Biochemist: The target is a Streptomyces protein containing a PRC-barrel domain, and our sequence may cover just one domain. The binder is an antibody Fv.

Target: MSTDEPATPWQPQIGETVRDTVGKRVGRVVDRTYGRYWLRPLGGGIEWDVPAADLLPVTAADLLSTAVAEANERSSNGAAT

Starting Fv: VH: QVQLVQSGAEVKKPGSSVKVSCKASGGSFRLNAYSWVRQAPGQGLEWMGWIFVGYGTTNYAQKFQGRVIITADESSNTAYMELNSLKSEDTAVYYCAKYVRFTVLPSGRLRGEEKYIWGQGTMVTVSS VL: DIVLTQTPLSLPVSLGDQASISCRSSQSLDENNGYYKLHWYLQKPGQSPKLLIYKVSNRASGVPDRFSGSGSGTDFTLKISRVEAEDLGVYFCSQLDYYDIITFGAGTKLELK

Structure prediction before any mutation:
Amino acid sequence: MSTDEPATPWQPQIGETVRDTVGKRVGRVVDRTYGRYWLRPLGGGIEWDVPAADLLPVTAADLLSTAVAEANERSSNGAAT
Amino acid sequence: QVQLVQSGAEVKKPGSSVKVSCKASGGSFRLNAYSWVRQAPGQGLEWMGWIFVGYGTTNYAQKFQGRVIITADESSNTAYMELNSLKSEDTAVYYCAKYVRFTVLPSGRLRGEEKYIWGQGTMVTVSS
Amino acid sequence: DIVLTQTPLSLPVSLGDQASISCRSSQSLDENNGYYKLHWYLQKPGQSPKLLIYKVSNRASGVPDRFSGSGSGTDFTLKISRVEAEDLGVYFCSQLDYYDIITFGAGTKLELK
Repeated sequence: MSTDEPATPWQPQIGETVRDTVGKRVGRVVDRTYGRYWLRPLGGGIEWDVPAADLLPVTAADLLSTAVAEANERSSNGAAT
Repeated sequence: QVQLVQSGAEVKKPGSSVKVSCKASGGSFRLNAYSWVRQAPGQGLEWMGWIFVGYGTTNYAQKFQGRVIITADESSNTAYMELNSLKSEDTAVYYCAKYVRFTVLPSGRLRGEEKYIWGQGTMVTVSS
Repeated sequence: DIVLTQTPLSLPVSLGDQASISCRSSQSLDENNGYYKLHWYLQKPGQSPKLLIYKVSNRASGVPDRFSGSGSGTDFTLKISRVEAEDLGVYFCSQLDYYDIITFGAGTKLELK
């Protein structure tokens, strides 16, 4: 007889790359505290916070698409960085 | 130096309410979480809840759910804790504690150095 | 809620002694996850608690290096290599879980023999 416990909700780990579904960005989890995940851009830069409800796991395709978008953004917005 | 200054001691009757204030000095009020923790005479520390100011997000200990309301007023840099339906068991020192994830350096740059800063405490006595 | 059990509840020492205080959690605190944050506080008589160690082993700013924290899983330890008079008081461990629920140990009173 198994002990059928509810599945643990997905929990982003420190160092894991995740998708911010509202901000339409991926970032690396650097901390979680007081209801917020703190993310760092993959190319570096200013951290931002996201509630857990707005996060989803990424796929390899997500990571490739994000890296391409960030590279294109740097090319298009040379003054912005 | 960041400081937290709490309102003065209060004597209350059972069934009444108390609202304790916690005024923060310095910047970045929106970026901080404020916890309320109480300590009954001769007892340990008991967490009541927290607020993350920038989003108004709160979390309450189950024991206090329905009796405690934690708020923040950004215009005065002040966090508040209101405890309703007071009982003699609520006699305690009430502390606010600020969590700081980042320190703002004089240059304007951010440094990740976590701090927990506590107010001086507010004695609340509940007696008939 | 996660229960933190501190031992001993009272620790009589002489100045200069090494002191060791234990905090055991009712559930594993996996610090690789980053959601289980175990901290140590000192409360001196008549004062508010003050942070000593955060996230198991990191000393807070201004805390002397005679304080160290260690542990993993369910077992955590605060050590003082040489007790000084200013170290007397009550030590609390605390934790912040995945749901940002905070709990405290009952405290360990460090006092002179």

Where is the site?

Structural biologist: Mainly along V29 to R40, with Q11 to I14, E47 and D49 alongside. Target residues go unprefixed; H: and L: mark the antibody's heavy and light chains, each numbered sequentially. Every structure and binding effect here is computed, not measured.

Biochemist: The first mutant combines H:R101->L and L:N33->W. In CDR-H3, H:R101 lies against W38 and forms salt bridges with D31 and E47; in CDR-L1, L:N33 touches Q13. Is it predicted to outperform its parent, the best design so far?

Structural biologist: No, it underperforms, and no reliable pose emerges. Leucine cannot pair with those acids, a plausible cause, though the tryptophan may contribute.

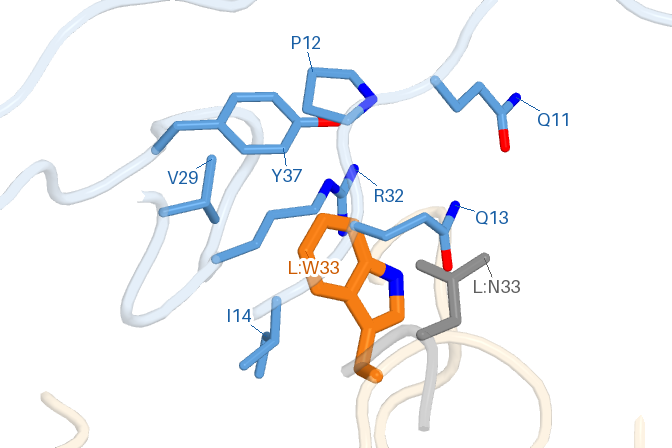
L:N33->W near Q13, with the old side chain gray, the new one orange and target residues blue. The close-ups each come from a single predicted structure, whose polar contacts are dashed; only those that persist from model to model count as bonds in the text.

Biochemist: L:N32 only grazes Q13. Does L:N32->S weaken predicted binding?

Structural biologist: It comes out equivalent, so the parent stays. Serine makes no lasting contact, and there was probably little to lose.

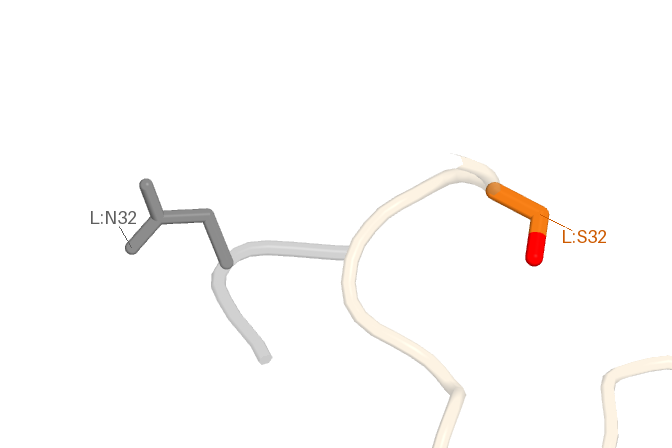
L:N32->S, overlaid, with no target residue close enough to draw.

Biochemist: H:F102 rests on W38 and E47. Would H:F102->H improve the binder?

Structural biologist: Probably not; it looks unchanged. Histidine scarcely reaches either, and L:Y35 loses contacts with P12 and R32, so these seem dispensable.

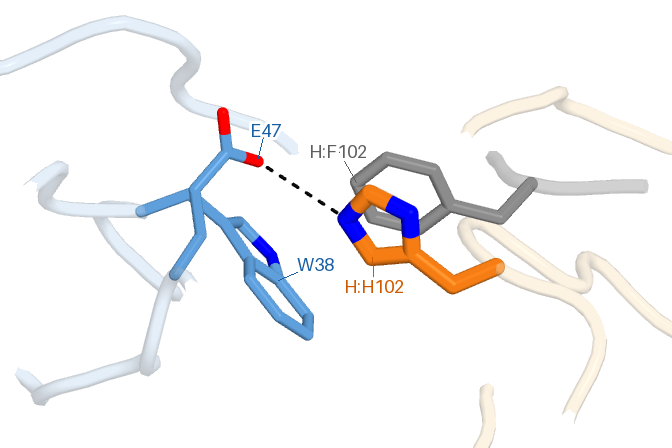
H:F102->H beside W38 and E47.

Biochemist: In CDR-H2, H:F52 just brushes Y34. Does H:F52->M leave binding unchanged?

Structural biologist: No, predicted binding rises, making this the parent. Methionine settles against Y34, and H:L31 gains contact with W38. A flexible chain may fit where the rigid ring could not.

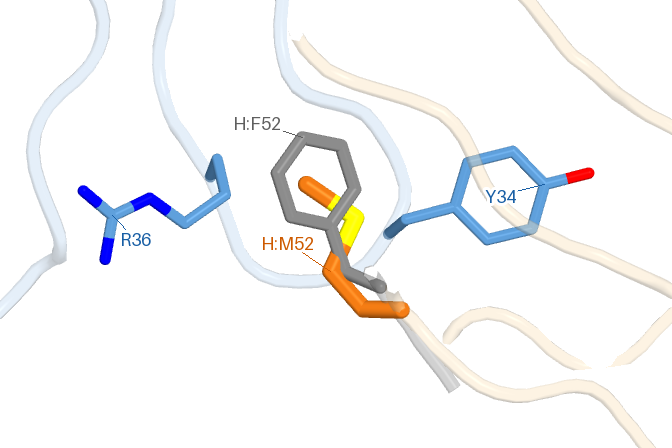
H:F52->M with Y34 and R36.

Biochemist: Take L:N33->L, L:D100->Y and L:I102->A. In CDR-L3, L:D100 pairs with R32 and hydrogen-bonds to the Y34 and G35 backbone. L:N33 skims Q13 and I14, and L:I102 skims Y34. Does this mutant beat the parent?

Structural biologist: It is predicted to do far worse, with no trustworthy pose. I suspect the lost aspartate network, but the changes are not separated.

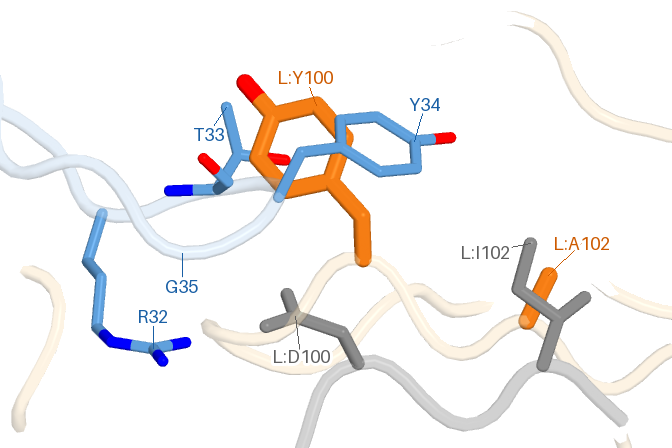
L:D100->Y and L:I102->A on the parent's pose, near R32, Y34 and G35.

Biochemist: H:L31, in CDR-H1, touches R36 and W38, while H:Y55 hydrogen-bonds to R36 and D49. Do H:L31->R and H:Y55->D make a weaker binder?

Structural biologist: Stronger, in fact, by prediction, and both are kept. H:R31 forms a salt bridge with D49 and H:D55 with R36, which H:M52 now also touches. Two complementary charge pairs apparently outweigh placing H:R31 near the positive R36.

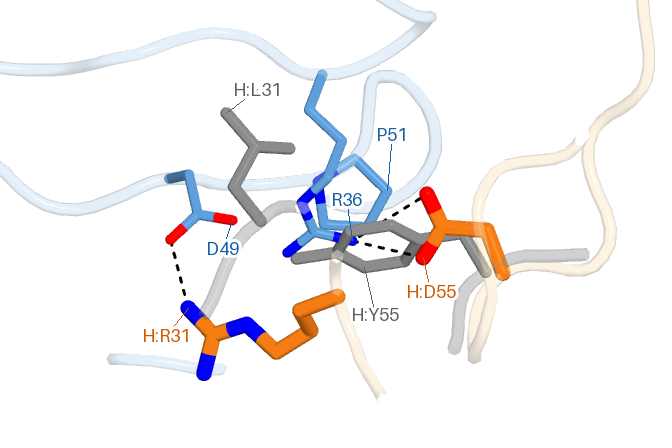
H:L31->R and H:Y55->D, overlaid, with R36 and D49.

Biochemist: H:Y116 hardly touches Y34, and L:Y36 has no stable contact. Would H:Y116->I with L:Y36->T help?

Structural biologist: Probably not; the prediction is level and the parent stands. Neither replacement engages the target, suggesting both positions are peripheral in this parent.

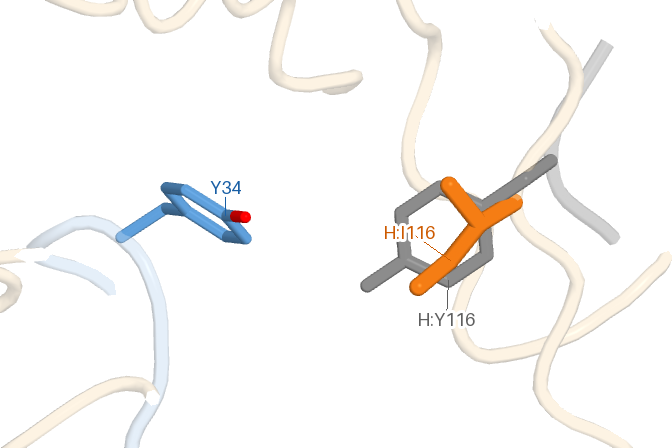
H:Y116->I near Y34.

Biochemist: In CDR-H3, H:Y99 lies on T33 and Y34, H:T103 grazes I46, and H:E114 holds no steady contact. Do H:Y99->F, H:T103->S and H:E114->Y leave binding as it is?

Structural biologist: No, computed binding improves, and all three carry forward. H:F99 keeps the packing, H:S103 sits free, and H:Y114 lightly touches D31 and T33. H:L110 also reaches W38. Removing an acid that started out near D31 may help, but no change can take sole credit.

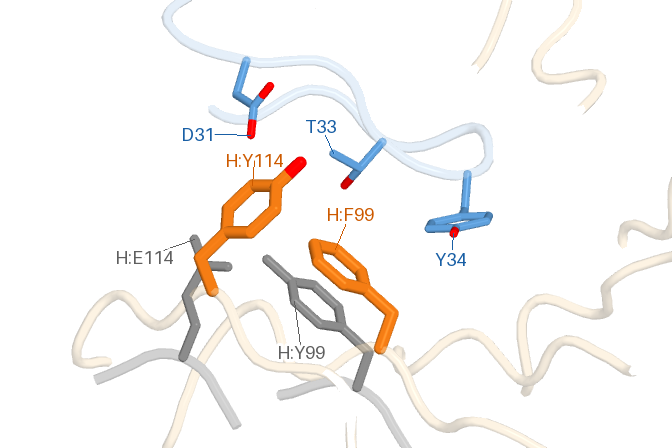
H:Y99->F and H:E114->Y with D31, T33 and Y34.

Biochemist: H:R101 still pairs with D31 and leans on W38. Is H:R101->G alone expected to outperform the parent?

Structural biologist: No, it underperforms. Glycine touches nothing and the pose shifts. H:Y114 gains a hydrogen bond to D31, but that apparently cannot replace arginine's charge and reach.

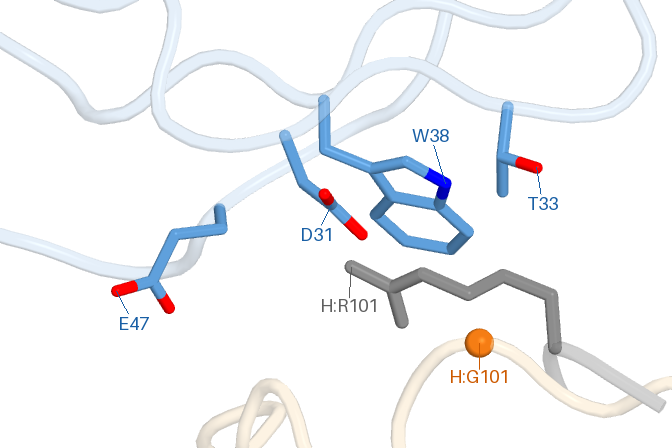
H:R101->G with D31, W38 and E47.

Biochemist: Neither H:G54 nor H:L105 has a steady target contact. Do H:G54->I and H:L105->F weaken binding?

Structural biologist: They are predicted to strengthen it, giving a new parent. H:I54 packs against R36, whose long side chain offers nonpolar surface, while H:F105 stays free. H:Y114 hydrogen-bonds to D31, though some packing on Y34 and W38 goes. Isoleucine is the likelier contributor, but is never tested alone.

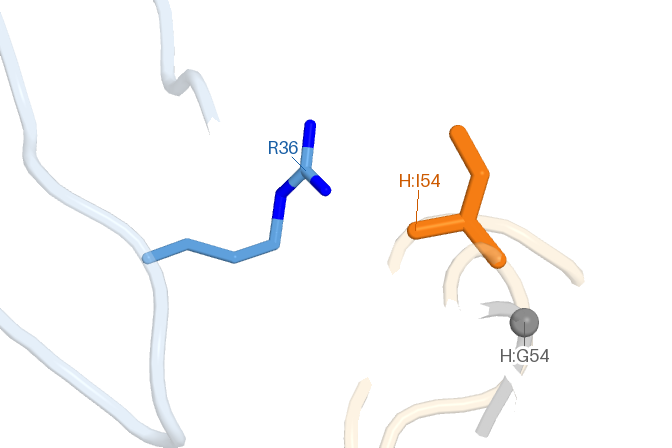
H:G54->I beside R36.

Biochemist: H:A33 sits against Y34. L:Y98 lies along R32, bonding to it through the backbone, and hydrogen-bonds to Y37. Would H:A33->V with L:Y98->F be better?

Structural biologist: Probably not; it looks worse. Valine still touches Y34, but H:I54 leaves R36. Phenylalanine keeps the backbone bond and loses the one to Y37. Either crowding or the missing hydroxyl could be responsible.

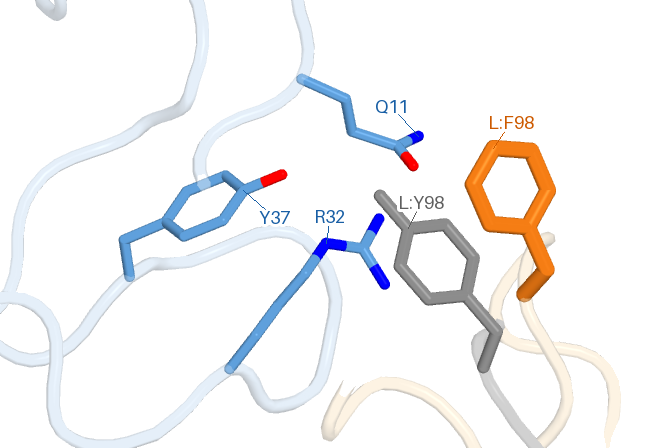
L:Y98->F with Q11, R32 and Y37.

Biochemist: H:L110 touches R40 and E47. L:Y35 spans P12, I14, D31, R32 and Y37, and L:K37 pairs with D31 and bonds to the R32 backbone. Do H:L110->V, L:Y35->N and L:K37->H leave binding unchanged?

Structural biologist: Yes, as modelled, so the parent remains. Valine adds a backbone bond to R40, asparagine keeps only I14, and histidine hydrogen-bonds to D31 and R32. A new salt bridge between L:E31 and R32 may help offset the losses.

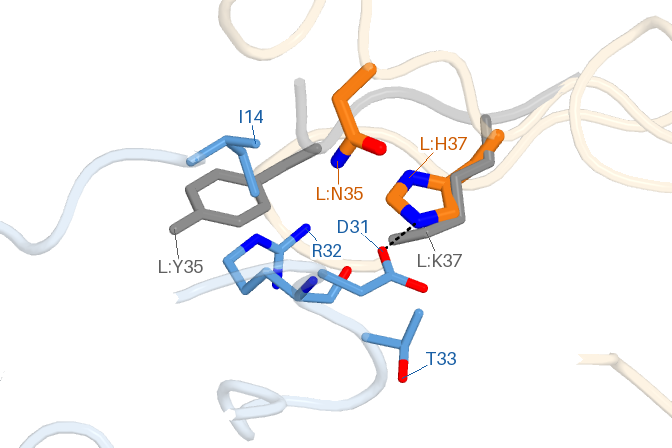
L:Y35->N and L:K37->H, overlaid, with I14, D31, R32 and T33.

Biochemist: Now pair H:A33->V, next to Y34, with L:K37->H, at the D31 salt bridge. Does that outperform the parent?

Structural biologist: It is predicted to underperform. Histidine again hydrogen-bonds to D31, valine touches Y34, and H:I54 again leaves R36. Both valine mutants fall behind, whereas this histidine was tolerated in other company, so I suspect the extra bulk at H:33.

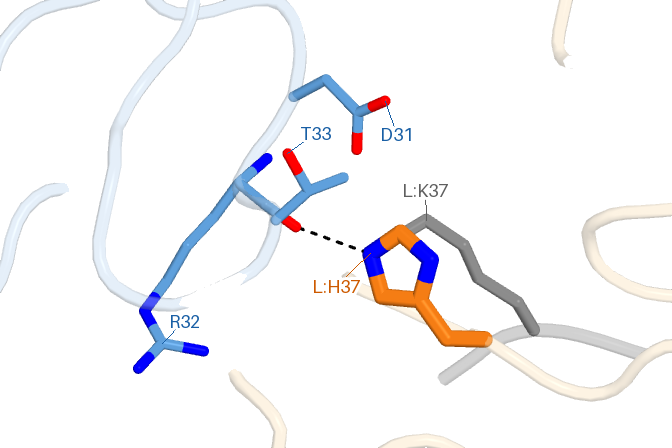
L:K37->H with D31, R32 and T33.

Biochemist: H:I54 and H:D55 both press on R36, the latter with a salt bridge. Do H:I54->Y and H:D55->Q make a weaker binder?

Structural biologist: Yes, much weaker in the prediction. Both replacements merely brush R36 and P51. Giving up the packing and the charge pair together probably loosens the hold on R36.

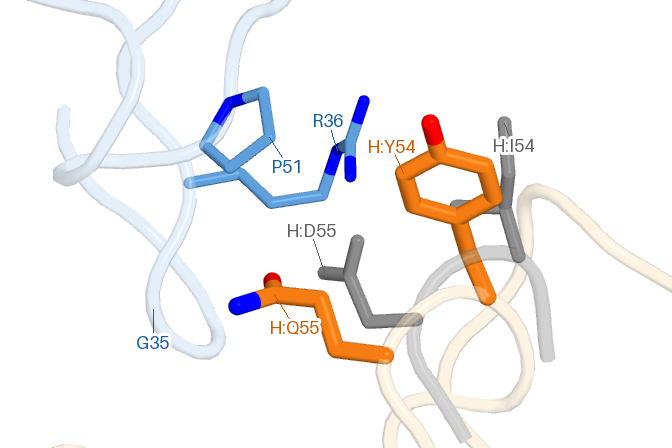
H:I54->Y and H:D55->Q with G35, R36 and P51.

Biochemist: H:F99 covers T33 and Y34, and H:L110 meets R40 and E47. Would H:F99->A with H:L110->P be an improvement?

Structural biologist: Probably not; it looks far worse. Alanine loses T33, proline keeps R40 but loses E47, and H:Y116 drops a hydrogen bond to Y34. Removing the ring may leave a cavity, and proline may distort the loop.

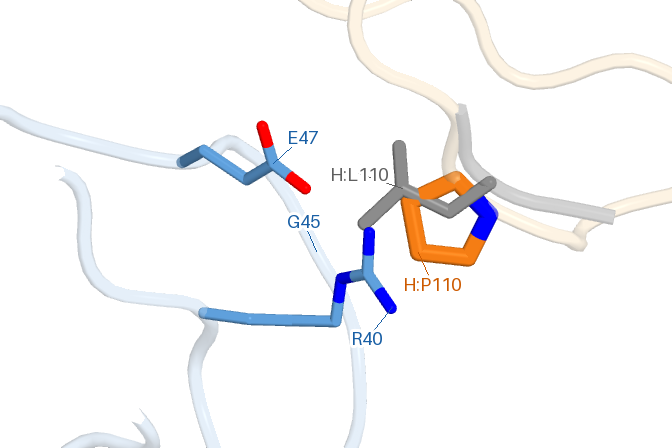
H:L110->P with R40, G45 and E47.

Biochemist: Consider H:L110->K, L:L96->I and L:Y98->R. The old residues touch R40 and E47, Y34, and R32 and Y37, respectively. Is binding unchanged?

Structural biologist: Yes, the prediction is about equal, and the parent stays. Lysine makes no steady contact, isoleucine grazes Y34, and arginine grazes R32. H:V104 and H:R111 pick up I46 and R40, but the contacts don't really explain the tolerance.

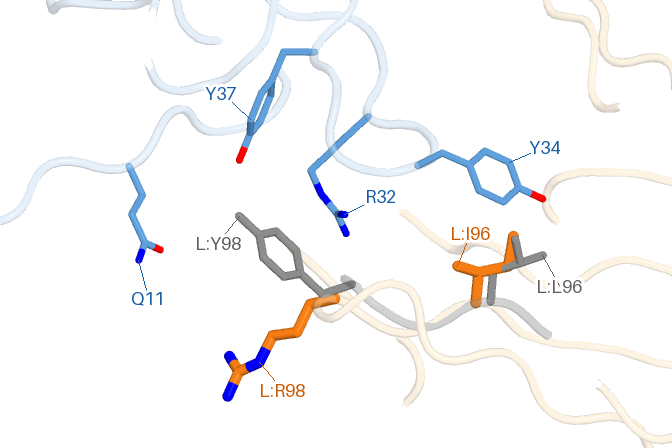
L:L96->I and L:Y98->R with R32, Y34 and Y37.

Biochemist: H:I54 lies on R36, while L:D100 holds R32 and Y34. Does H:I54->Y with L:D100->G beat the parent?

Structural biologist: No, it is predicted to fall far short, without a dependable pose. Both positions figure in earlier large drops, so either a bulky ring or the missing carboxylate could be at fault.

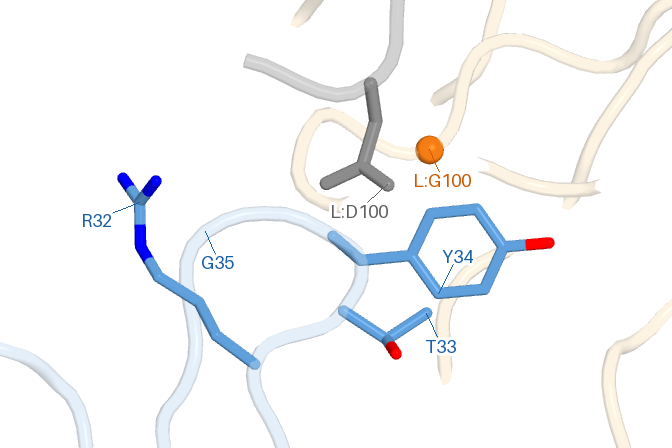
L:D100->G with R32, Y34 and G35.

Biochemist: H:R101 bridges D31 and E47, and H:Y116 now hydrogen-bonds to Y34. Do H:R101->Y and H:Y116->I weaken binding?

Structural biologist: Yes, predicted binding is far weaker, and the pose is uncertain. Every mutant lacking this arginine suffers, which points to its charge, although the lost bond to Y34 may add to the damage.

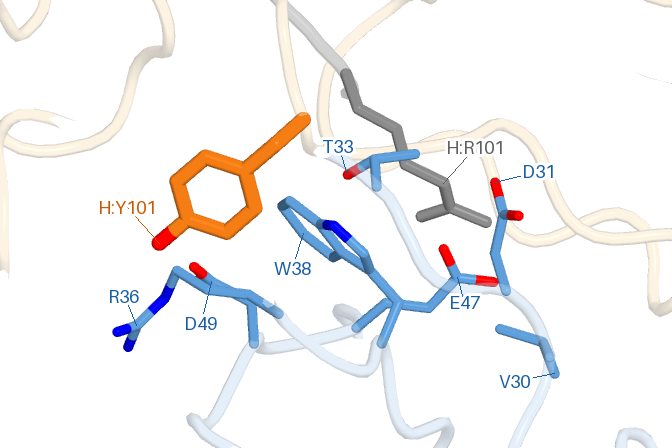
H:R101->Y on the parent's pose, with D31, W38 and E47.

Biochemist: Which design comes out best overall?

Structural biologist: The current parent, carrying H:L31->R, H:F52->M, H:G54->I, H:Y55->D, H:Y99->F, H:T103->S, H:L105->F and H:E114->Y, with the light chain untouched. It is predicted to bind far better than the start, with moderate confidence in the interface.

Its sequence: VH: QVQLVQSGAEVKKPGSSVKVSCKASGGSFRRNAYSWVRQAPGQGLEWMGWIMVIDGTTNYAQKFQGRVIITADESSNTAYMELNSLKSEDTAVYYCAKFVRFSVFPSGRLRGEYKYIWGQGTMVTVSS VL: DIVLTQTPLSLPVSLGDQASISCRSSQSLDENNGYYKLHWYLQKPGQSPKLLIYKVSNRASGVPDRFSGSGSGTDFTLKISRVEAEDLGVYFCSQLDYYDIITFGAGTKLELK

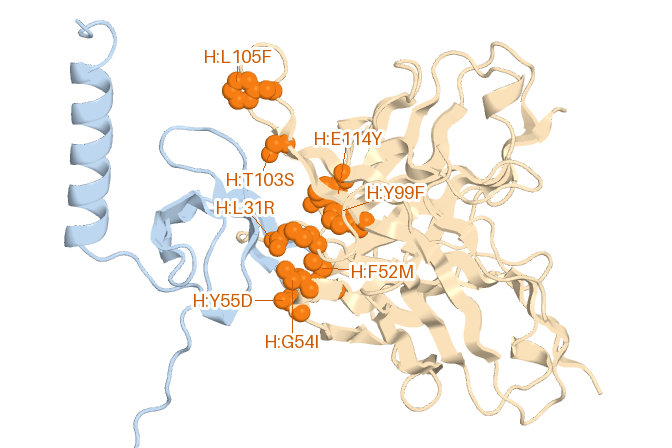
The final complex, with the target pale blue, the binder pale orange and the changed side chains as orange spheres.

Biochemist: What does this target want from a binder?

Structural biologist: The predictions favor matched charges around a snugly packed Y34. The clearest case is arginine at H:101, facing D31 and E47. Evidence from combined changes supports aspartate at L:100 for R32, aspartate at H:55 for R36, and arginine at H:31 for D49. For packing, they favor flexible methionine at H:52 and isoleucine at H:54 against R36, with a ring at H:99 and small alanine at H:33 against Y34.

L:32 and H:102 tolerate the changes tried, and L:Y35, despite its many contacts, seems replaceable in combination. The predictions argue against neutralizing H:101, H:55 or L:100, enlarging H:33, putting tyrosine at H:54, or combining alanine at H:99 with proline at H:110.